Engineer: The target is a 4'-phosphopantetheinyl transferase family protein from an uncultured Acetatifactor species, possibly just one domain: MPFYFNLSHSGDYVLCAVSSAEIGTDIQQHCGKNVERLARRFFTEREAAALEQAGEERETRERLFYRLWARKEAYGKLTGKGIAAALEVDFLPGGTVSSPYGCSSGEVGGKRLLWEEYDSIAGYSIALCRYG

The starting binder is this nanobody: QVKLEESGGGLVQAGGSLRLSCAASERSLSTKDMAWFRQAPGAEREFVAVITSDGDFTYYADSVKGRFTISRDNAKVTVYLQMNNLKREDTAVYFCAVSRDNIRAILVGRIDYWGQGTQVTVSS

Co-folded model of the target and the binder:
Amino acid sequence: MPFYFNLSHSGDYVLCAVSSAEIGTDIQQHCGKNVERLARRFFTEREAAALEQAGEERETRERLFYRLWARKEAYGKLTGKGIAAALEVDFLPGGTVSSPYGCSSGEVGGKRLLWEEYDSIAGYSIALCRYG
Amino acid sequence: QVKLEESGGGLVQAGGSLRLSCAASERSLSTKDMAWFRQAPGAEREFVAVITSDGDFTYYADSVKGRFTISRDNAKVTVYLQMNNLKREDTAVYFCAVSRDNIRAILVGRIDYWGQGTQVTVSS
Repeated sequence: MPFYFNLSHSGDYVLCAVSSAEIGTDIQQHCGKNVERLARRFFTEREAAALEQAGEERETRERLFYRLWARKEAYGKLTGKGIAAALEVDFLPGGTVSSPYGCSSGEVGGKRLLWEEYDSIAGYSIALCRYG
Repeated sequence: QVKLEESGGGLVQAGGSLRLSCAASERSLSTKDMAWFRQAPGAEREFVAVITSDGDFTYYADSVKGRFTISRDNAKVTVYLQMNNLKREDTAVYFCAVSRDNIRAILVGRIDYWGQGTQVTVSS
């Protein structure tokens, strides 16, 4: 039986995901300044607009930025192609800035993706990505 | 005319350290995101690290995360790469890189200016 694992570390934490199928995982400490500028330079136009529309609170925008970043990193690890594979893809959770954490699904390039996201550690974003 | 000049390369034993520098000829590059790439013999040039113009954000390839640190001094228009715990797999020509666009362009390898490269060789 195949045995897959994936590691990520950020700040004070190390994350290890273990699965019988290919998996990507990422954990990101919320520590960026001016995440709106970074999103305009780094994310899709739709993702950057969602950050700007997420309300005036810096903490809310920071949380969405790192949530998107973690999803992109997890996908890049799942595919083995790094974050470049995710840069042109819109990874907005549930299509809105306020979608709940937990399990969800999506599609990229005709392949179904299964997401798991956690907000259990304050100041961190956690994402896992598998094929469906 | 933009010129990027790398220095600090050389021969080092595995487990050792080197610090690379890249000085830019134009002060306007102090407003640009800057990166390091590397190319091992027979391989494609690969991303190593990038730092935003204000120094507030850095990003690393998985293969070097935790061992390499990118930094910059905008007064000197210089970017650095501190390389610790070097491995044989780190042997490559290291290139300084700048994009006129954004960090996204750097990460996909769309670079406007490259340095000449500095050789790093890690011996066993």

Where does it sit?

Analyst: On a mostly helical surface. Numbering runs sequentially along each chain, without an antibody scheme. In CDR1, binder Asp33 forms a salt bridge with target Arg41. CDR2's Phe57 and Tyr59 cover target Leu38, Trp69, Glu73 and Ile83, while CDR3 meets target Arg41, Phe42, Phe43 and Leu87. Framework Lys65 reaches target His9. All structures and binding effects here are computed predictions, not laboratory measurements.

Engineer: The first candidate carries D33Y, Y59H and I103G. Asp33 pairs with target Arg41, Tyr59 hydrogen-bonds to target Glu73, and Ile103 rests on target Arg41 and Phe42. What happens?

Analyst: Predicted binding is reduced, and no reliable pose emerges. Losing a charge, a hydroxyl or nonpolar bulk could each matter, but the swaps cannot be separated.

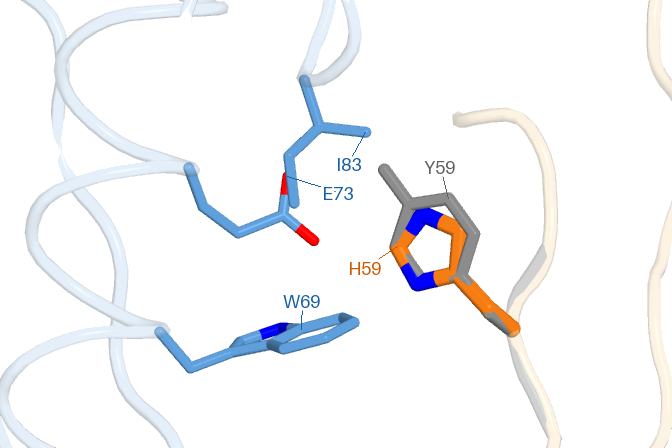
Y59H laid onto the earlier pose, with the old side chain gray, the new one orange, and target Trp69, Glu73 and Ile83 blue. Throughout, dashed lines are the polar contacts of just the one model drawn; only those that persist from model to model count as bonds in the text.

Engineer: What about R104K alone? Arg104 lies against target Phe42 and Leu87 and hydrogen-bonds to the target backbone at Phe43 and Leu87.

Analyst: Predicted binding is reduced, with the binder's placement uncertain. In this version of the loop, lysine may be unable to replace arginine's several hydrogen-bond donors. The start remains the incumbent, the best design so far.

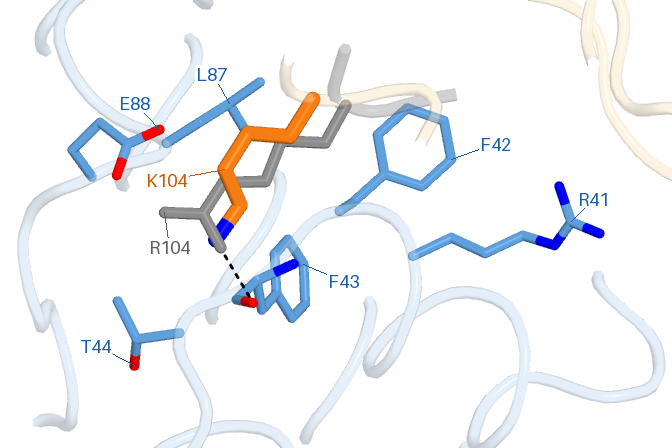
R104K beside target Phe42, Phe43 and Leu87.

Engineer: And T52L, D54E and V108L? Thr52 has no consistent contact, Asp54 grazes target Arg37, and Val108 skims target Ala84 and Leu87.

Analyst: Predicted binding is improved, and all three enter the incumbent. Leu52 leans on target Arg41, Glu54 forms salt bridges with target Arg37 and Arg41, and Leu108 meets target Leu87, though binder Lys65 loses its hydrogen bond to the backbone of target His9. Longer side chains plausibly close small gaps, but no single swap can take the credit.

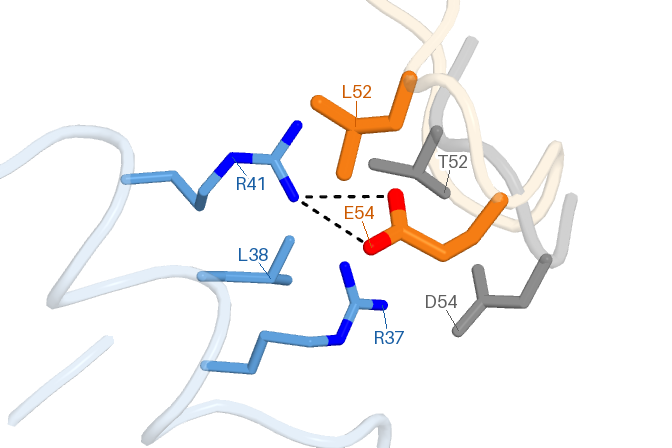
D54E and T52L near target Arg37, Leu38 and Arg41.

Engineer: How do L52F, F57Y and L107Q fare? Leu52 touches target Arg41, Phe57 covers target Leu38, Phe42 and Trp69, and Leu107 contacts target Phe42 and Leu87.

Analyst: Predicted binding is greatly reduced. Phe52 spreads over target Leu38, Arg41 and Phe42, but Tyr57 loses target Trp69 and Gln107 loses target Phe42. Adding polar groups to this hydrophobic patch may cost more than the larger ring gains.

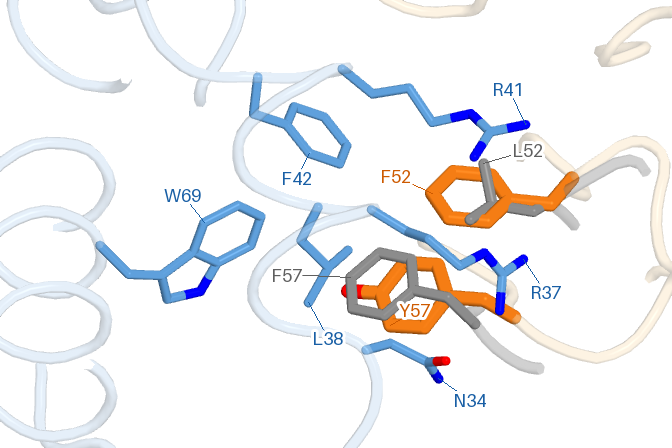
F57Y and L52F with target Leu38, Arg41, Phe42 and Trp69.

Engineer: What does I103V do in CDR3? In the incumbent, Ile103 rests on target Phe42.

Analyst: Predicted binding is improved, so the swap is kept. Val103 contacts both Arg41 and Phe42 of the target. Valine is still branched and nonpolar, and being one carbon smaller may let the loop settle better.

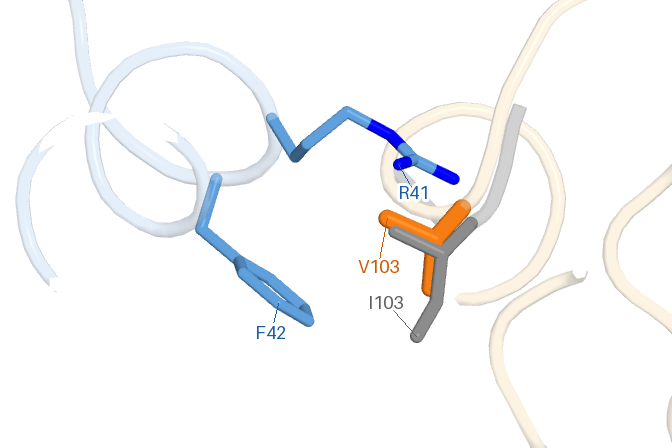
I103V beside target Arg41 and Phe42.

Engineer: Consider E54D, N102Y and V103S. Glu54 bridges target Arg37 and Arg41, Asn102 has no stable partner, and Val103 touches target Arg41 and Phe42.

Analyst: This candidate's predicted binding is sharply reduced. Asp54 holds only target Arg37, Ser103 only target Phe42, and Tyr102 just brushes target Arg41. Binder Asp56 loses its salt bridge to target Arg37, although binder Asp62 gains one to target Lys77. A looser hold on the two arginines is a likely cause.

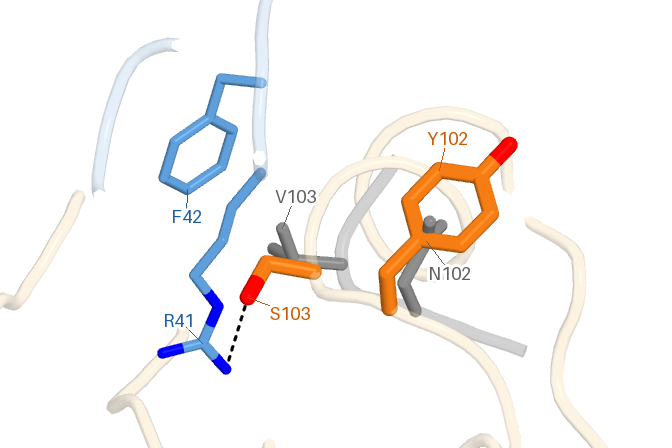
V103S and N102Y near target Arg41 and Phe42.

Engineer: What about S53W in CDR2, where Ser53 only grazes target Arg41?

Analyst: Predicted binding is essentially unchanged, and the incumbent keeps serine. Trp53 makes the same glancing contact, so its bulk apparently adds little to the interface.

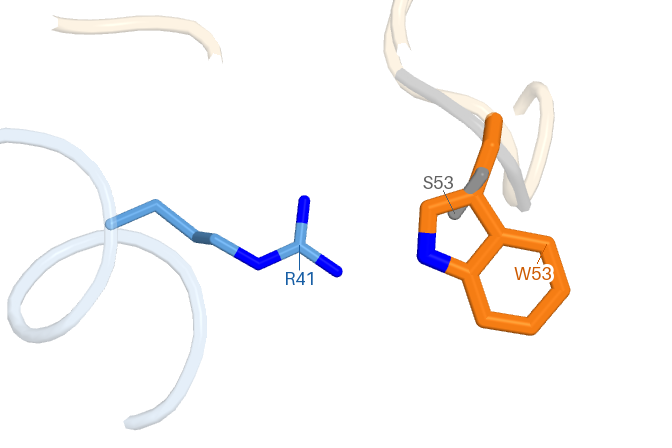
S53W beside target Arg41.

Engineer: Next come L52F, F57Y and Y59F. Leu52 touches target Arg41 and Phe42; Phe57 covers target Leu38, Phe42 and Trp69; Tyr59 meets target Trp69, Glu73 and Ile83.

Analyst: Predicted binding is reduced. Phe52 adds target Arg37 and Leu38, but Tyr57 again loses target Trp69. Phe59 gains target Phe42 while giving up the hydrogen bond to target Glu73, and CDR3 contacts shift too. A hydroxyl may suit position 59 better than 57, though neither swap is isolated.

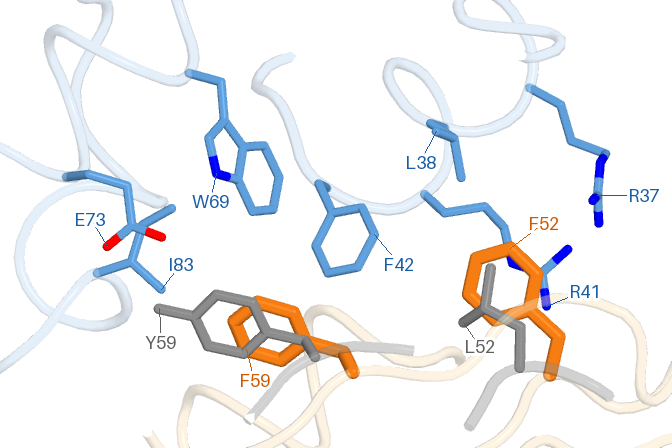
L52F and Y59F with target Arg41, Phe42, Trp69 and Glu73.

Engineer: And F57M, V103I and R104S? Phe57 covers the hydrophobic patch, Val103 and Arg104 both touch target Arg41 and Phe42, and Arg104 hydrogen-bonds to the target backbone.

Analyst: Predicted binding is greatly reduced, leaving no dependable pose. Methionine lacks the flat ring, serine is probably too short for those hydrogen bonds, and isoleucine reverses an earlier gain. Any of these could contribute.

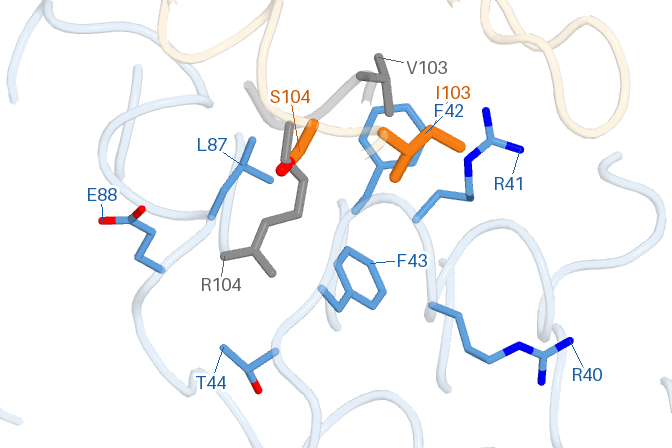
R104S and V103I laid onto the earlier pose, near target Arg41, Phe42, Phe43 and Leu87.

Engineer: What of S53W, N102G and R104K? Ser53 skims target Arg41, Asn102 lacks a steady contact, and Arg104 bonds to the target backbone at Phe43 and Leu87.

Analyst: Predicted binding is improved, and all three carry forward. Trp53 still only grazes target Arg41, and Gly102 has no stable partner. Lys104 lies on target Phe42 and Leu87, keeping just the hydrogen bond to target Phe43. These contacts do not explain the gain. Alone, S53W is neutral and R104K unfavorable in an earlier design, so perhaps glycine's flexibility helps the loop accommodate lysine, but only the combination is supported.

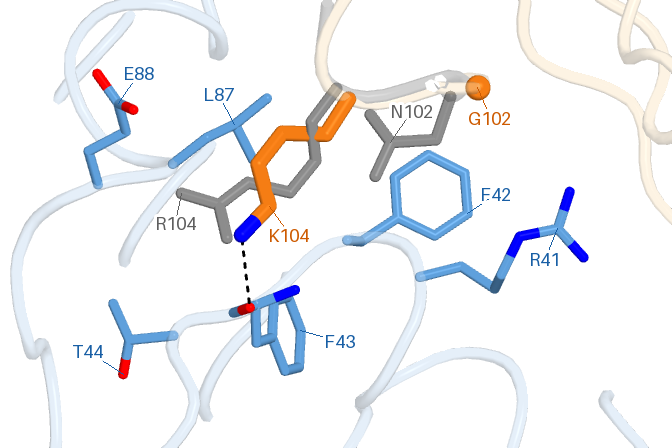
R104K and N102G near target Phe42, Phe43 and Leu87.

Engineer: How about V103S, K104R and L108F? Val103 touches target Phe42, Lys104 target Phe42, Phe43 and Leu87, and Leu108 target Ala84 and Glu88.

Analyst: Predicted binding is reduced by a wide margin, and the pose shifts. Ser103 moves to target Ser10 and Gln28, Arg104 pairs with target Glu73, and Phe108 lodges among target residues including Phe65, Tyr66 and Trp69. Binder Glu54 and Asp56 lose their salt bridges to target Arg37. The new contacts seem a poor trade for the original arrangement.

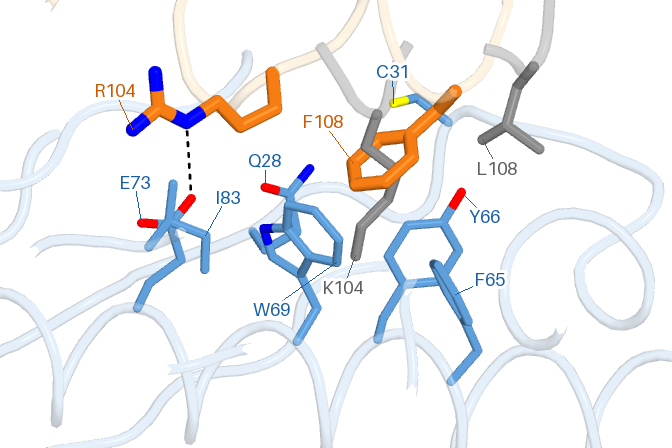
K104R and L108F near target Phe65, Trp69 and Glu73, with the old binder laid onto the new pose.

Engineer: Take Y59F, V103I and L107P. Tyr59 hydrogen-bonds to target Glu73, Val103 meets target Phe42, and Leu107 spans target Phe42 and Leu87.

Analyst: Here predicted binding is greatly reduced, with no trustworthy placement. Proline may distort CDR3 by restricting its backbone, while phenylalanine removes a hydrogen-bond donor. Each swap's share is unknown.

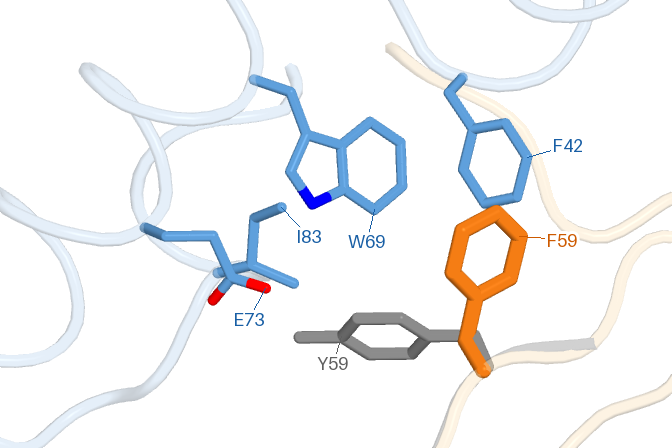
Y59F laid onto the earlier pose, beside target Phe42, Trp69, Glu73 and Ile83.

Engineer: What does F57T do alone? Phe57 sits against target Leu38, Phe42 and Trp69.

Analyst: It leaves predicted binding sharply reduced and the pose unresolved. Small, polar threonine probably cannot cover the hydrophobic surface that the phenyl ring fills.

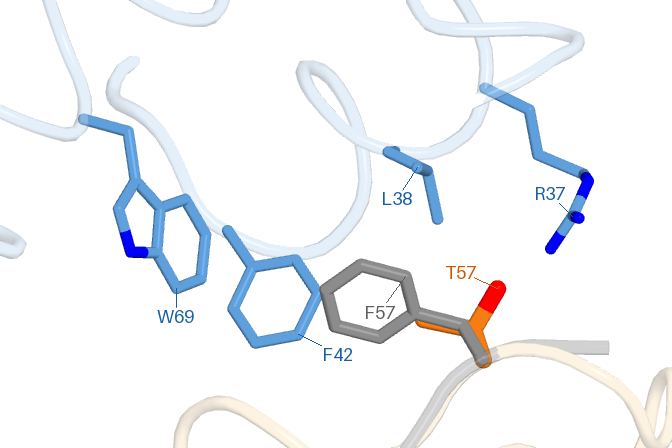
F57T laid onto the earlier pose, near target Leu38, Phe42 and Trp69.

Engineer: And E54L? Glu54 lies along target Arg37 and forms salt bridges with it and target Arg41.

Analyst: Predicted binding is greatly reduced, and the binder finds no convincing position. Leucine offers similar bulk without charge, which suggests that pairing with the arginines is what matters here.

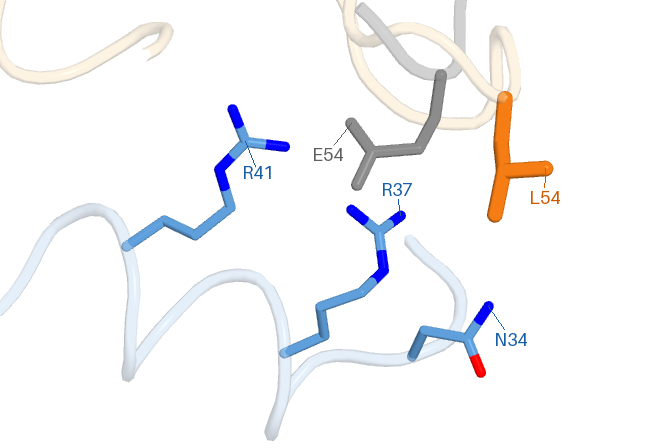
E54L beside target Arg37 and Arg41.

Engineer: What about D56A? Asp56, also in CDR2, forms a salt bridge with target Arg37.

Analyst: Predicted binding is reduced. Ala56 makes no lasting contact. The penalty is milder than for E54L, so this acid appears to play a supporting role.

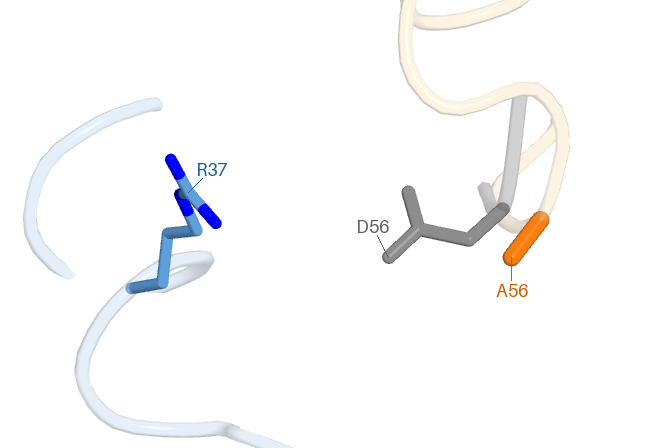
D56A beside target Arg37.

Engineer: How does E54D fare by itself, given that Glu54 reaches both target Arg37 and Arg41?

Analyst: With aspartate, predicted binding is reduced. Asp54 pairs only with target Arg37, and binder Asp56 loses its own bridge to that residue. The charge is the same, so glutamate's extra methylene probably supplies the reach and spacing for both acids to engage.

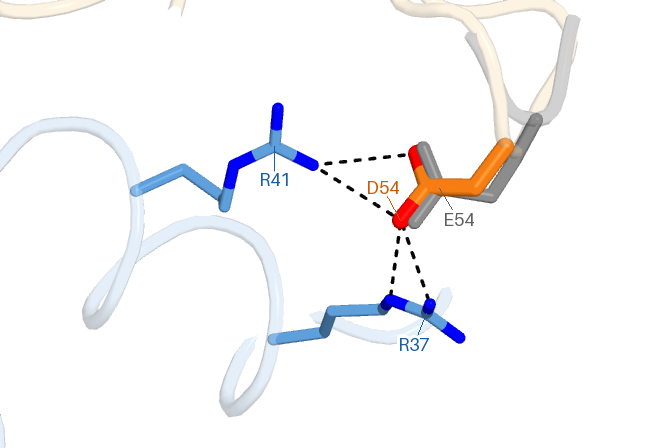
E54D beside target Arg37 and Arg41.

Engineer: Consider D56M, Y59I and K104Y. Asp56 pairs with target Arg37, Tyr59 meets target Trp69, Glu73 and Ile83, and Lys104 contacts target Phe42, Phe43 and Leu87.

Analyst: Predicted binding is severely reduced, and no pose is firm enough to interpret. Each swap replaces a group that makes a polar contact, so the damage may be shared across both loops.

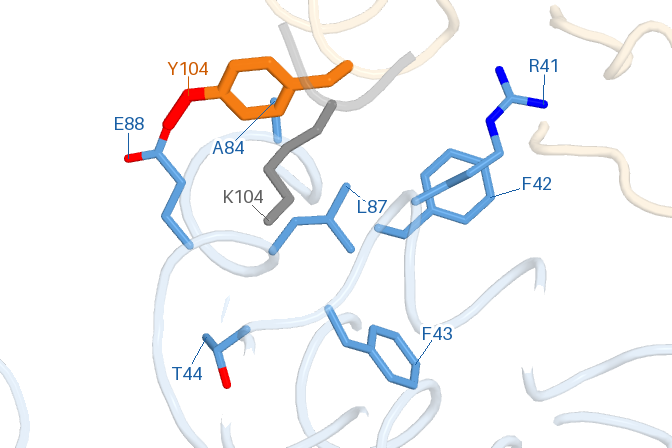
K104Y near target Phe42, Phe43 and Leu87.

Engineer: And Y59D? Tyr59 rests on target Trp69 and Ile83 and hydrogen-bonds to target Glu73.

Analyst: Predicted binding is greatly reduced, without a credible pose. Aspartate removes the ring and would put a negative charge near target Glu73, likely adding repulsion to lost packing.

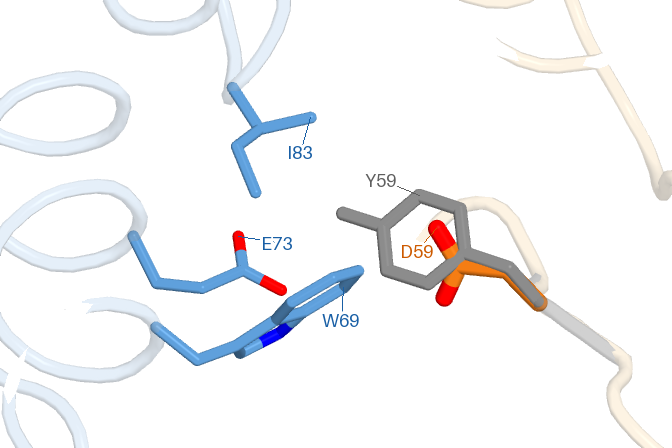
Y59D laid onto the earlier pose, beside target Trp69, Glu73 and Ile83.

Engineer: Which design comes out best overall?

Analyst: The one carrying T52L, S53W, D54E, N102G, I103V, R104K and V108L. Its predicted binding is greatly improved over the start, and its interface is modelled with confidence. Its sequence is: QVKLEESGGGLVQAGGSLRLSCAASERSLSTKDMAWFRQAPGAEREFVAVILWEGDFTYYADSVKGRFTISRDNAKVTVYLQMNNLKREDTAVYFCAVSRDGVKAILLGRIDYWGQGTQVTVSS

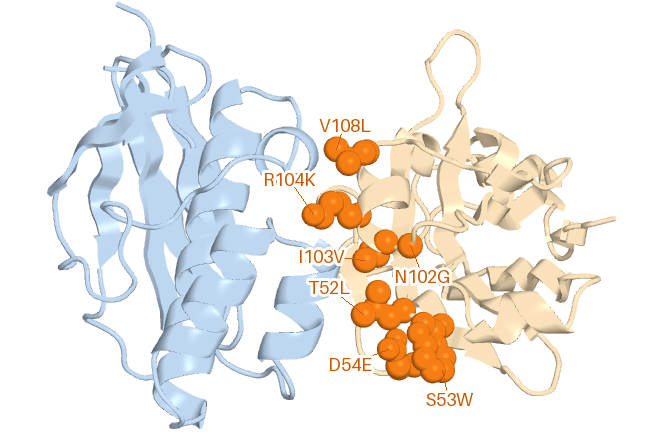
The whole final complex, with the target pale blue, the binder pale orange, and side chains that differ from the start as orange spheres.

Engineer: So what does this target want from a binder?

Analyst: The predictions favor acids facing target Arg37 and Arg41: binder Glu54, long enough to reach both, supported by Asp56 and probably Asp33. They also favor two aromatics in CDR2, with Phe57 on target Leu38, Phe42 and Trp69, and Tyr59 on target Trp69 and Ile83, its hydroxyl bonding to target Glu73.

In CDR3, they favor compact, nonpolar Val103 against target Phe42. Binder Leu107 covers target Phe42 and Leu87, Leu108 meets target Ala84 and Glu88, and Arg110 pairs with target Glu88, though no candidate isolates those three. Position 104 seems to suit a long, basic side chain that hydrogen-bonds to the backbone of target Phe43, with the choice of lysine or arginine depending on the surrounding sequence.

The predictions argue against shortening or neutralizing binder Glu54, removing the acid at 56, and putting small polar residues at 57 or 59. Serine at 103, tyrosine at 57, and glutamine or proline at 107 also look best avoided, though that evidence comes only from combined swaps.